# Fitting a minibinder to Treponema peptidyl-tRNA hydrolase

How does a small helical protein hold on to a surface that mixes charges, amides, exposed backbone and greasy side chains? Polar groups give up water when they are covered and need partners in return, while nonpolar groups need a matching shape. That is the problem posed by this site on peptidyl-tRNA hydrolase from Treponema.

The target sequence: MGMRRLFIIRKDLQLSAGKLGAMVAHCAEGYWIWLIRKNLTDQNGTVHVSFDLDREIYNDYLNGRITKTICEARNLNKLLQARDMALELGLVENQDFGMINDACLTELTPEWVDENGEGRCTVGIWFKPLQDDVAHIISKKFQLYKD

The starting design, an 81-residue minibinder: HHDDLEAEIARLARRVRLKELSLRVIELRIRELEARIAAAGDDDDGENARDNLAVAEERFRQTLRAYRVVRRRYLEALRRQ

This is the structural model for those sequences.
């Protein structure tokens, strides 16, 4: 009875090992970056961050195994089904989960253009720490990421 | 209030150009996916391309709707100038 992080990355993009590693790193940071940005105040050239953390997240994830499950989505449509499932479970986008929209600088062709005129490709989805059985509701629809 | 209106027109013009660029990018993506479908037939690559095409087409429709709204506001602002 633990918690885990679930990341789902598009397989049809055929990411190189380095790019895949970078995308997984972005996913791993997603929840913590949100927490930090929501709870910071400026202090004379530094920032102060203070927040309460859910007791379950501390006890069952941070003080546990810090387990991560990395799945593949066959294509963009399948990846967006994970987003739909998250919303149906009551998870809040850009808080409890988030999409990785890559800037398409090296290996990727843009799929759309953002508000700043930058081409974007949707590569993956990250989730906050979830109870293992909750994460499984989503992850059972996807395979583990394979070479 | 002329400076305020001029600034609003500039911001709307930029938003119009960004939506136009986005529509061009999505359209090129749609054409690429259609070419993949034609080349791949019914294999896994074709199936992935069909699924991705549905998403691109919906994104195009959504972007087109947003474009029409911002373009209308831009033209209205020009008329007030």
């Amino acid at each position: 009875m633990g918690m885990r992080r679930l990341f789902i990355i598009r397989k049809d993009l055929q990411l190189s090992a380095g790019k895949l590693g970078a995308m997984v790193a972005h996913c791993a940071e997603g929840y913590w970056i949100w927490l930090i940005r929501k709870n910071l105040t400026d202090q004379n050239g530094t920032v102060h961050v203070s927040f309460d953390l859910d007791r379950e997240i501390y006890n069952d994830y941070l003080n546990g195994r810090i387990t991560k499950t990395i799945c593949e989505a066959r294509n963009l449509n399948k990846l967006l089904q994970a987003r739909d499932m998250a919303l149906e479970l009551g998870l809040v986008e850009n808080q409890d989960f988030g999409m990785i929209n890559d800037a398409c600088l090296t290996e990727l062709t843009p799929e759309w253009v953002d508000e700043n005129g930058e081409g974007r490709c949707t590569v993956g989805i990250w989730f906050k720490p979830l109870q293992d059985d909750v994460a499984h509701i989503i992850s059972k629809k996807f395979q583990l990421y394979k070479d | 209030h002329h400076d305020d209106l001029e600034a609003e027109i500039a911001r709307l013009a930029r938003r119009v150009r960004l939506k136009e660029l986005s529509l061009r990018v999505i359209e090129l993506r749609i054409r690429e996916l259609e070419a993949r479908i034609a080349a791949a037939g019914d294999d896994d690559d074709g199936e992935n391309a069909r699924d991705n095409l549905a998403v691109a087409e919906e994104r195009f429709r959504q972007t087109l709707r947003a474009y029409r709204v911002v373009r209308r506001r831009y033209l209205e602002a020009l008329r007030r100038q």

The binder's first helix lies along the target's stretch from Pro110 to Gly117, much of it strand. Its second helix faces the target's loop residues Asp12, Arg74 and Asn75 and the helical Leu76, Asn77 and Leu80. Each trial mutates the best binder so far, called the working design. Nothing here was measured: every structure and outcome is a computer prediction.

## Trial 1

True or false: with methionine in place of Asn52, the binder holds the target less well than the starting design? True, predicted binding is far worse.

Asn52, on the second helix, hydrogen-bonds to the target's Asp12 and the backbone of its Leu76. Methionine cannot replace those bonds, which may be why the variant finds no reliable placement on the target. The starting design stays.

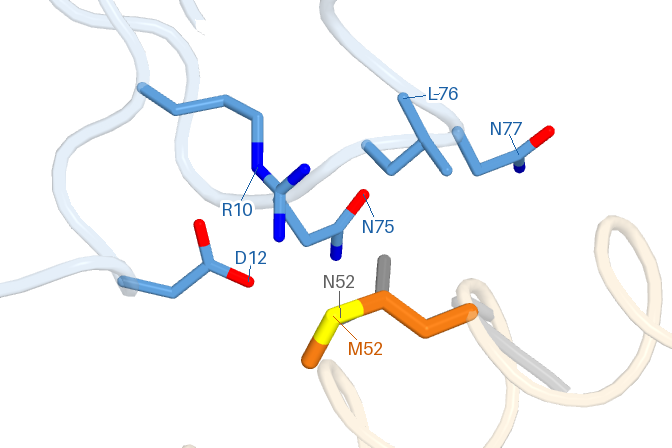
Methionine (orange) in place of Asn52 (gray), with the variant laid onto the earlier design's pose near the target's Asp12, Asn75 and Leu76 (blue). These views use one predicted model apiece and draw its polar contacts as dashes; the text counts only contacts that most of the models share.

## Trial 2

Is the variant with asparagine in place of Ser22 worse at binding than the working design? No, it is predicted to be far better.

Both side chains, on the first helix, rest against the target's Val113 and hydrogen-bond to its backbone. The longer amide may meet the strand at a better distance or angle, but the contacts alone do not explain so large a gain. Asn22 joins the working design.

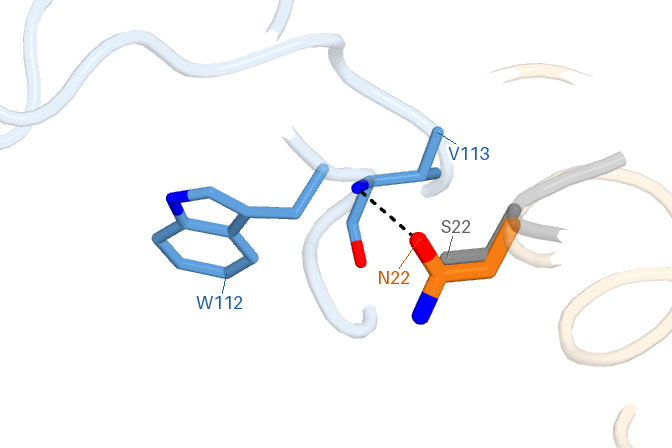
Asparagine in place of Ser22, beside the target's Trp112 and Val113.

## Trial 3

Does binding get worse or better with valine in place of Leu18? Better, the prediction says.

Leucine, on the first helix, touches the target's Glu115. Valine keeps that contact and adds Gly117. Glycine has no side chain, so a compact neighbour can plausibly settle close to the backbone there. Val18 is carried forward.

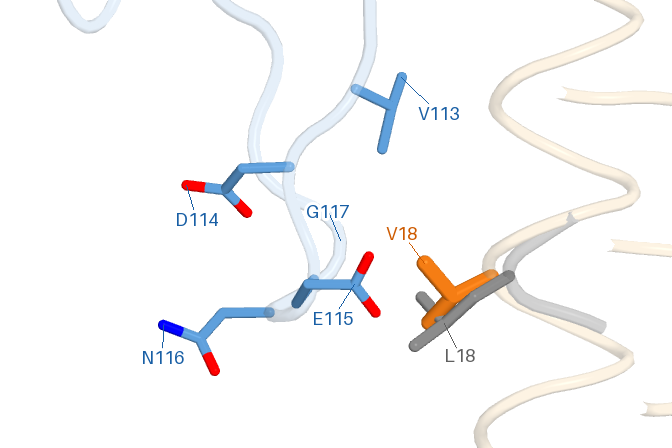
Valine in place of Leu18, near the target's Glu115 and Gly117.

## Trial 4

Would you expect phenylalanine in place of Arg14 to destabilise the complex? No, its computed stability stays about the same.

Arginine, early in the first helix, hydrogen-bonds to the backbone of the target's Glu115 and Asn116. The ring simply lies against Asn116. Either the new contact offsets the lost bonds or neither matters much. The working design keeps Arg14.

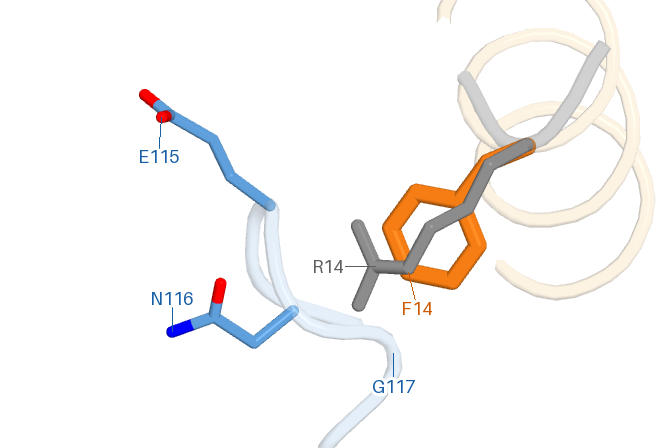
Phenylalanine in place of Arg14, by the target's Glu115 and Asn116.

## Trial 5

Is leucine in place of Asp51 an upgrade or a downgrade? A large downgrade in predicted binding.

Leucine still touches the target's Asn75 and Asn77 from the second helix, but it cannot make aspartate's hydrogen bond to Asn75. The binder's Glu47 also loses its salt bridge to the target's Arg74. Covering amides with hydrocarbon probably leaves them short of partners. Asp51 stays.

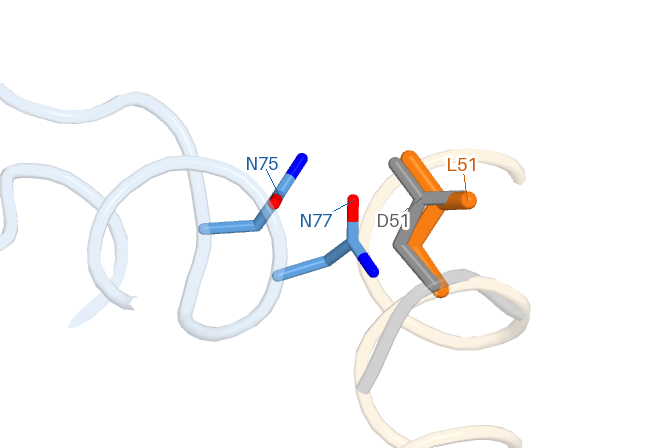
Leucine in place of Asp51, facing the target's Asn75 and Asn77.

## Trial 6

What is the verdict on glutamate in place of Asn48? Strongly detrimental, as modelled.

Asn48, on the second helix, sits against the target's Arg74 and Asn75 and hydrogen-bonds to both. An acid near an arginine sounds attractive, yet the variant has no dependable bound position. Glutamate is longer, cannot donate a hydrogen bond and brings negative charge near the target's Asp12, any of which could hurt. The mutation is dropped.

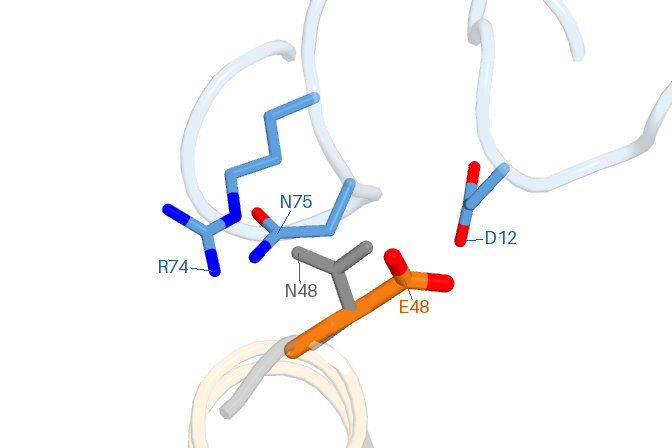
Glutamate in place of Asn48, near the target's Asp12, Arg74 and Asn75.

## Trial 7

True or false: valine in place of Ile26 weakens the binder's hold? False, it is predicted to bind about as well.

Both branched side chains reach from the first helix to the target's Trp112, so isoleucine's extra carbon appears to add little. With nothing gained, Ile26 remains.

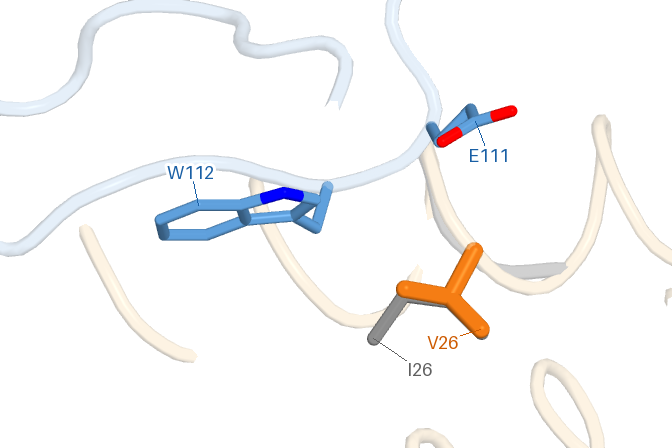
Valine in place of Ile26, by the target's Glu111 and Trp112.

## Trial 8

Is the variant with alanine in place of Val18 and lysine in place of Arg59 worse at binding? Yes, it is computed to be worse.

Alanine keeps the target's Glu115 but loses Gly117. In the working design, Arg59 on the second helix forms a salt bridge with the target's Glu111, hydrogen-bonds to Thr122 and leans on Trp112; lysine retains only the tryptophan. The binder's Val25 picks up contact with Glu111. This trial cannot apportion the loss between the mutations, and neither is kept.

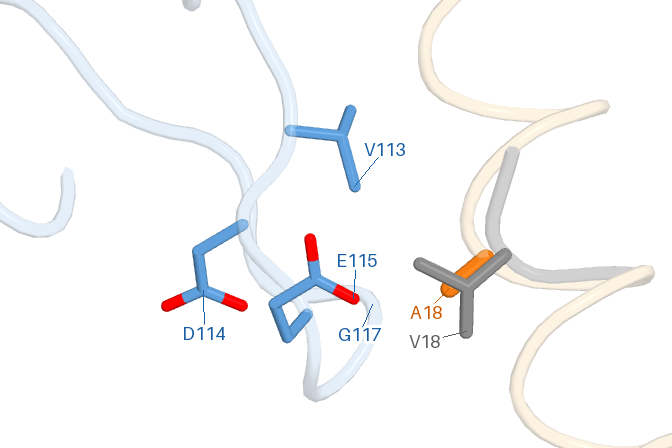
Alanine in place of Val18, near the target's Glu115 and Gly117.

## Trial 9

Can you tell whether binding gets worse or better with leucine in place of Asn48? Far worse, by prediction.

Leucine is close to asparagine in size but offers no hydrogen bonds to the target's Arg74 and Asn75, and no convincing complex emerges. Since both an acid and a hydrocarbon fare badly, the position seems to need the short, neutral amide. Asn48 stays.

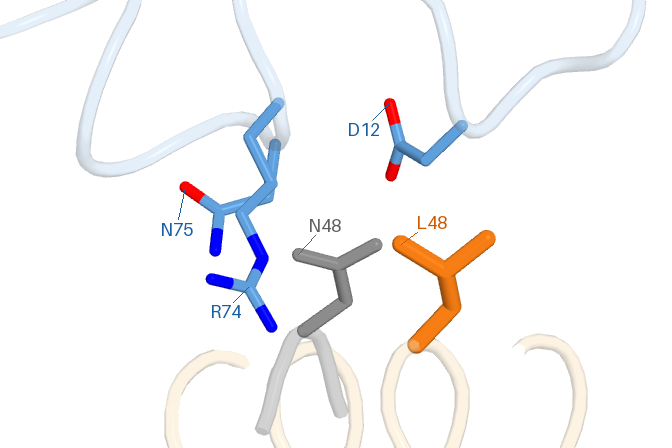
Leucine in place of Asn48, near the target's Asp12, Arg74 and Asn75.

## Trial 10

Would you expect isoleucine in place of Val18, together with phenylalanine in place of Leu21, to destabilise the complex? No, predicted stability hardly moves.

Isoleucine adds the target's Asn116 to valine's contacts with Glu115 and Gly117. A turn further along the helix, phenylalanine meets the target's Val113 as leucine does. The extra bulk seems tolerated, though opposing effects could be cancelling. The working design is unchanged.

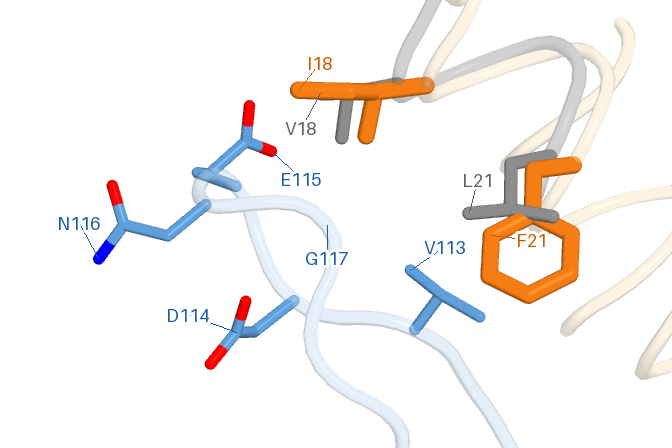
Isoleucine in place of Val18 and phenylalanine in place of Leu21, along the target's Val113 to Gly117.

## Trial 11

For binding, is threonine in place of Asn52 an upgrade or a downgrade? A predicted downgrade.

Threonine only grazes the target's Asp12, Asn75 and Leu76, without asparagine's hydrogen bonds, and the binder's Asp51 loses touch with the target's Asn77. Being polar is apparently not enough; the side chain must also reach its partners. Asn52 stays.

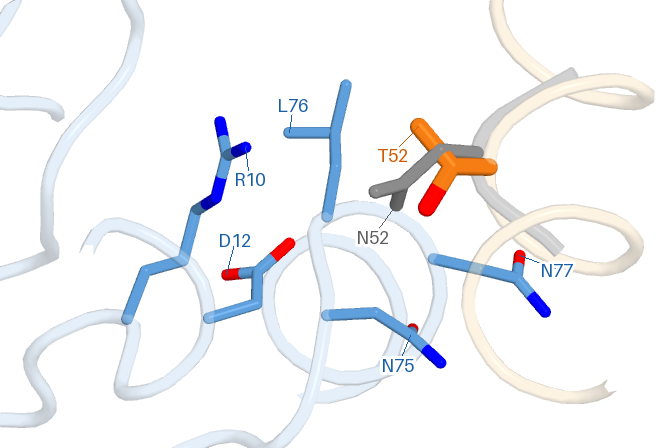
Threonine in place of Asn52, near the target's Asp12, Asn75 and Leu76.

## Trial 12

And the verdict on leucine in place of Arg59? Neutral for predicted binding.

Leucine gives up the salt bridge to the target's Glu111 and the hydrogen bond to Thr122, but still lies against Trp112. Those polar links therefore look dispensable. That points toward Ala18 as the problem in trial 8, though lysine is not tested alone. Arg59 is retained.

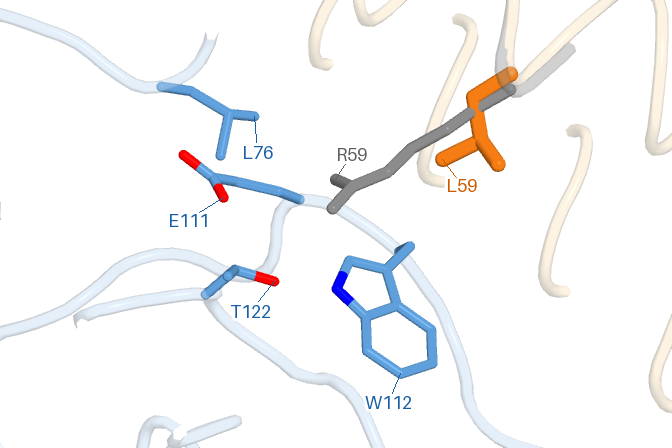
Leucine in place of Arg59, near the target's Glu111, Trp112 and Thr122.

## Trial 13

True or false: with glutamate in place of both Asp51 and Asn52, the binder no longer binds as well? True, modelled binding is worse.

Glu51 keeps the hydrogen bond to the target's Asn75 and gains a salt bridge to Arg74. Glu52 pairs with the target's Arg10 and bonds to the backbone of Leu76 and Asn77, but sits near the like charges of Asp12 and Glu111.

Elsewhere, the binder's Val25 gains contact with Glu111, while its Asp44 and Glu47 lose their bridges to Arg74 and its Asn48 loses the bond to Asn75. Repulsion and a disturbed network probably outweigh the new pairings, although neither mutation can be singled out. Both are dropped.

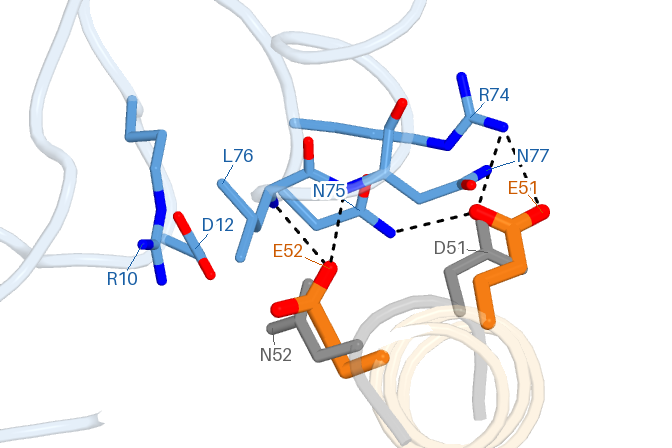
Glutamates in place of Asp51 and Asn52, among the target's Arg10, Asp12, Arg74 and Asn75.

## Trial 14

Is the variant with leucine in place of Lys19 a worse binder? No, the predictions are comparable.

Lysine, on the first helix, forms a salt bridge with the target's Glu115, whereas leucine makes no lasting contact. The binder's Asn48 meanwhile gains a hydrogen bond to the backbone of the target's Arg74. The lost bridge may be worth little because water competes for such charges. Lys19 stays.

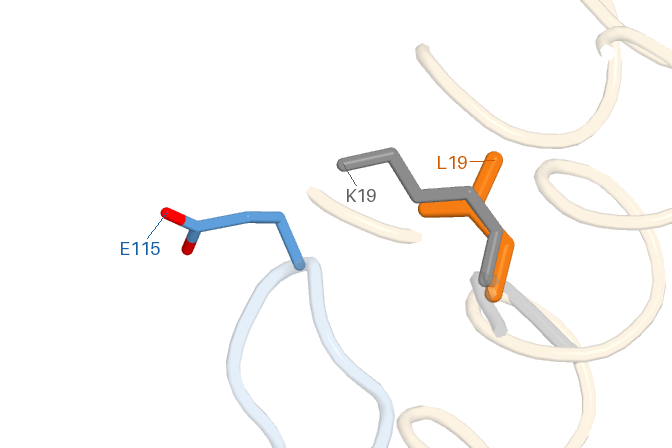
Leucine in place of Lys19, with the target's Glu115.

## Trial 15

Does binding get worse or better with phenylalanine in place of Val18? Worse, according to the prediction.

The ring touches the target's Glu115, Asn116 and Gly117, just as isoleucine does, so the contacts do not explain the loss. Shape may: valine and isoleucine branch next to the backbone, while leucine and phenylalanine carry their bulk further out, where it could crowd the target. Val18 remains.

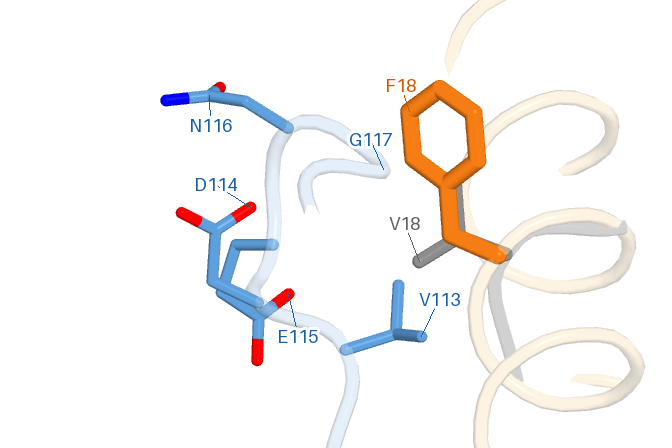
Phenylalanine in place of Val18, against the target's Glu115, Asn116 and Gly117.

## Trial 16

Would you expect phenylalanine in place of both Arg14 and Arg29 to destabilise the complex? No, the complex is predicted to be stabilised.

Phe14 again trades backbone hydrogen bonds for contact with the target's Asn116. Further along the first helix, Arg29 has a salt bridge with the target's Glu111 but sits close to the positive Arg10. Phe29 keeps contact with Glu111 and sheds both attraction and repulsion. The binder's Val25 also gains contact with Glu111, and its Asn52 with the target's Leu76.

Because Phe14 alone is neutral, Phe29 probably supplies the gain, perhaps by relieving that repulsion, though the two could cooperate. Both enter the working design.

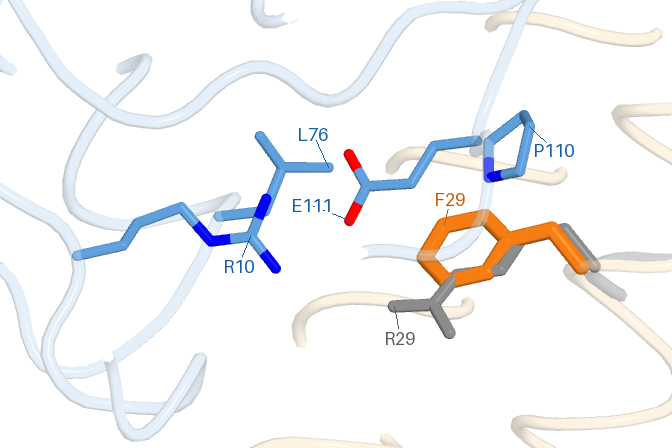
Phenylalanine in place of Arg29, near the target's Arg10, Pro110 and Glu111.

## Trial 17

Is alanine in place of both Leu28 and Asp45 an upgrade or a downgrade? Neither; predicted binding moves sideways.

Position 28 on the first helix and position 45 on the second have no persistent contact with the target before or after, which fits the lack of effect. Neither mutation is kept.

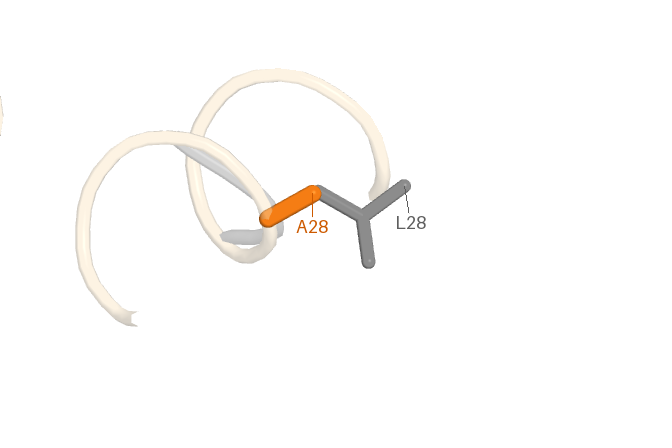
Alanine in place of Leu28, with no target residue close enough to be drawn.

## Trial 18

What is the verdict on alanine in place of Asp44? Neutral, as computed.

Aspartate, on the second helix, forms a salt bridge with the target's Arg74, which alanine merely brushes. The binder's Glu47 still pairs with that arginine, perhaps making Asp44 redundant. The working design keeps the aspartate.

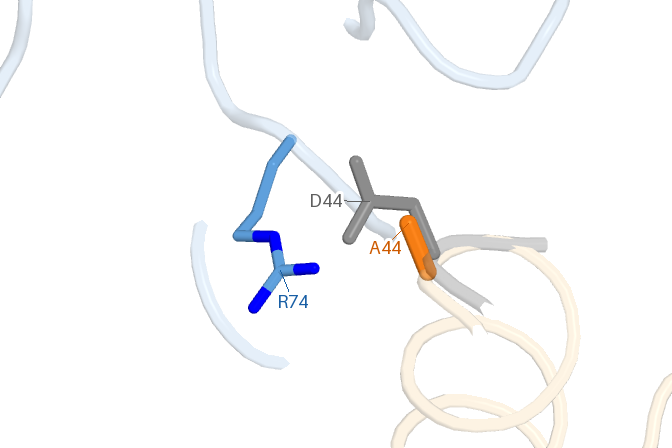
Alanine in place of Asp44, beside the target's Arg74.

## What this target wants

The best design comes from trial 16 and differs from the start by Phe14, Val18, Asn22 and Phe29. It is predicted to bind far better, with a confidently modelled interface.

Its sequence: HHDDLEAEIARLAFRVRVKELNLRVIELFIRELEARIAAAGDDDDGENARDNLAVAEERFRQTLRAYRVVRRRYLEALRRQ

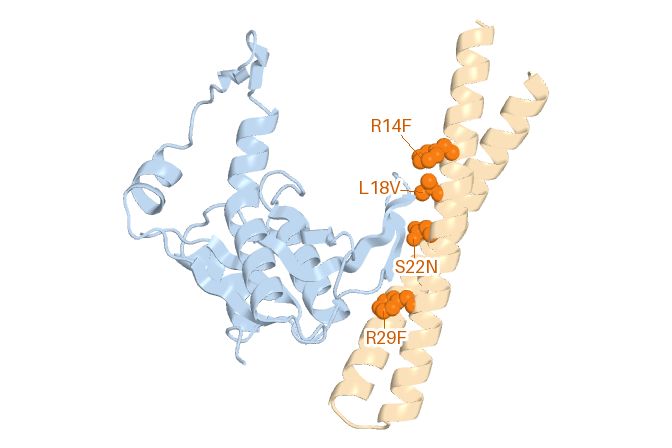
The final complex, with the target in pale blue, the binder in pale orange and the side chains that differ from the start as orange spheres.

On the binder's second helix, the predictions favor short polar side chains: Asn48 for the target's Arg74 and Asn75, Asp51 for Asn75, and Asn52 for Asp12 and the Leu76 backbone. Every substitution tried in this cluster lowers predicted binding.

On the first helix, they favor asparagine at 22 for the target's Val113 backbone, a modest branched side chain such as valine at 18 near Gly117, and probably an uncharged ring at 29 near Arg10 and Glu111. The binder's Leu21, Val25 and Ile26 cover the target's Pro110 to Val113, and its Val55 covers Leu76 and Leu80, though positions 25 and 55 are untested. Positions 14, 19, 26, 44 and 59 each tolerate a single substitution, even where that removes a salt bridge.

The predictions argue against hydrocarbon at 48, 51 or 52, against a large ring at 18, and against charges that find a partner only by approaching a like charge on the target.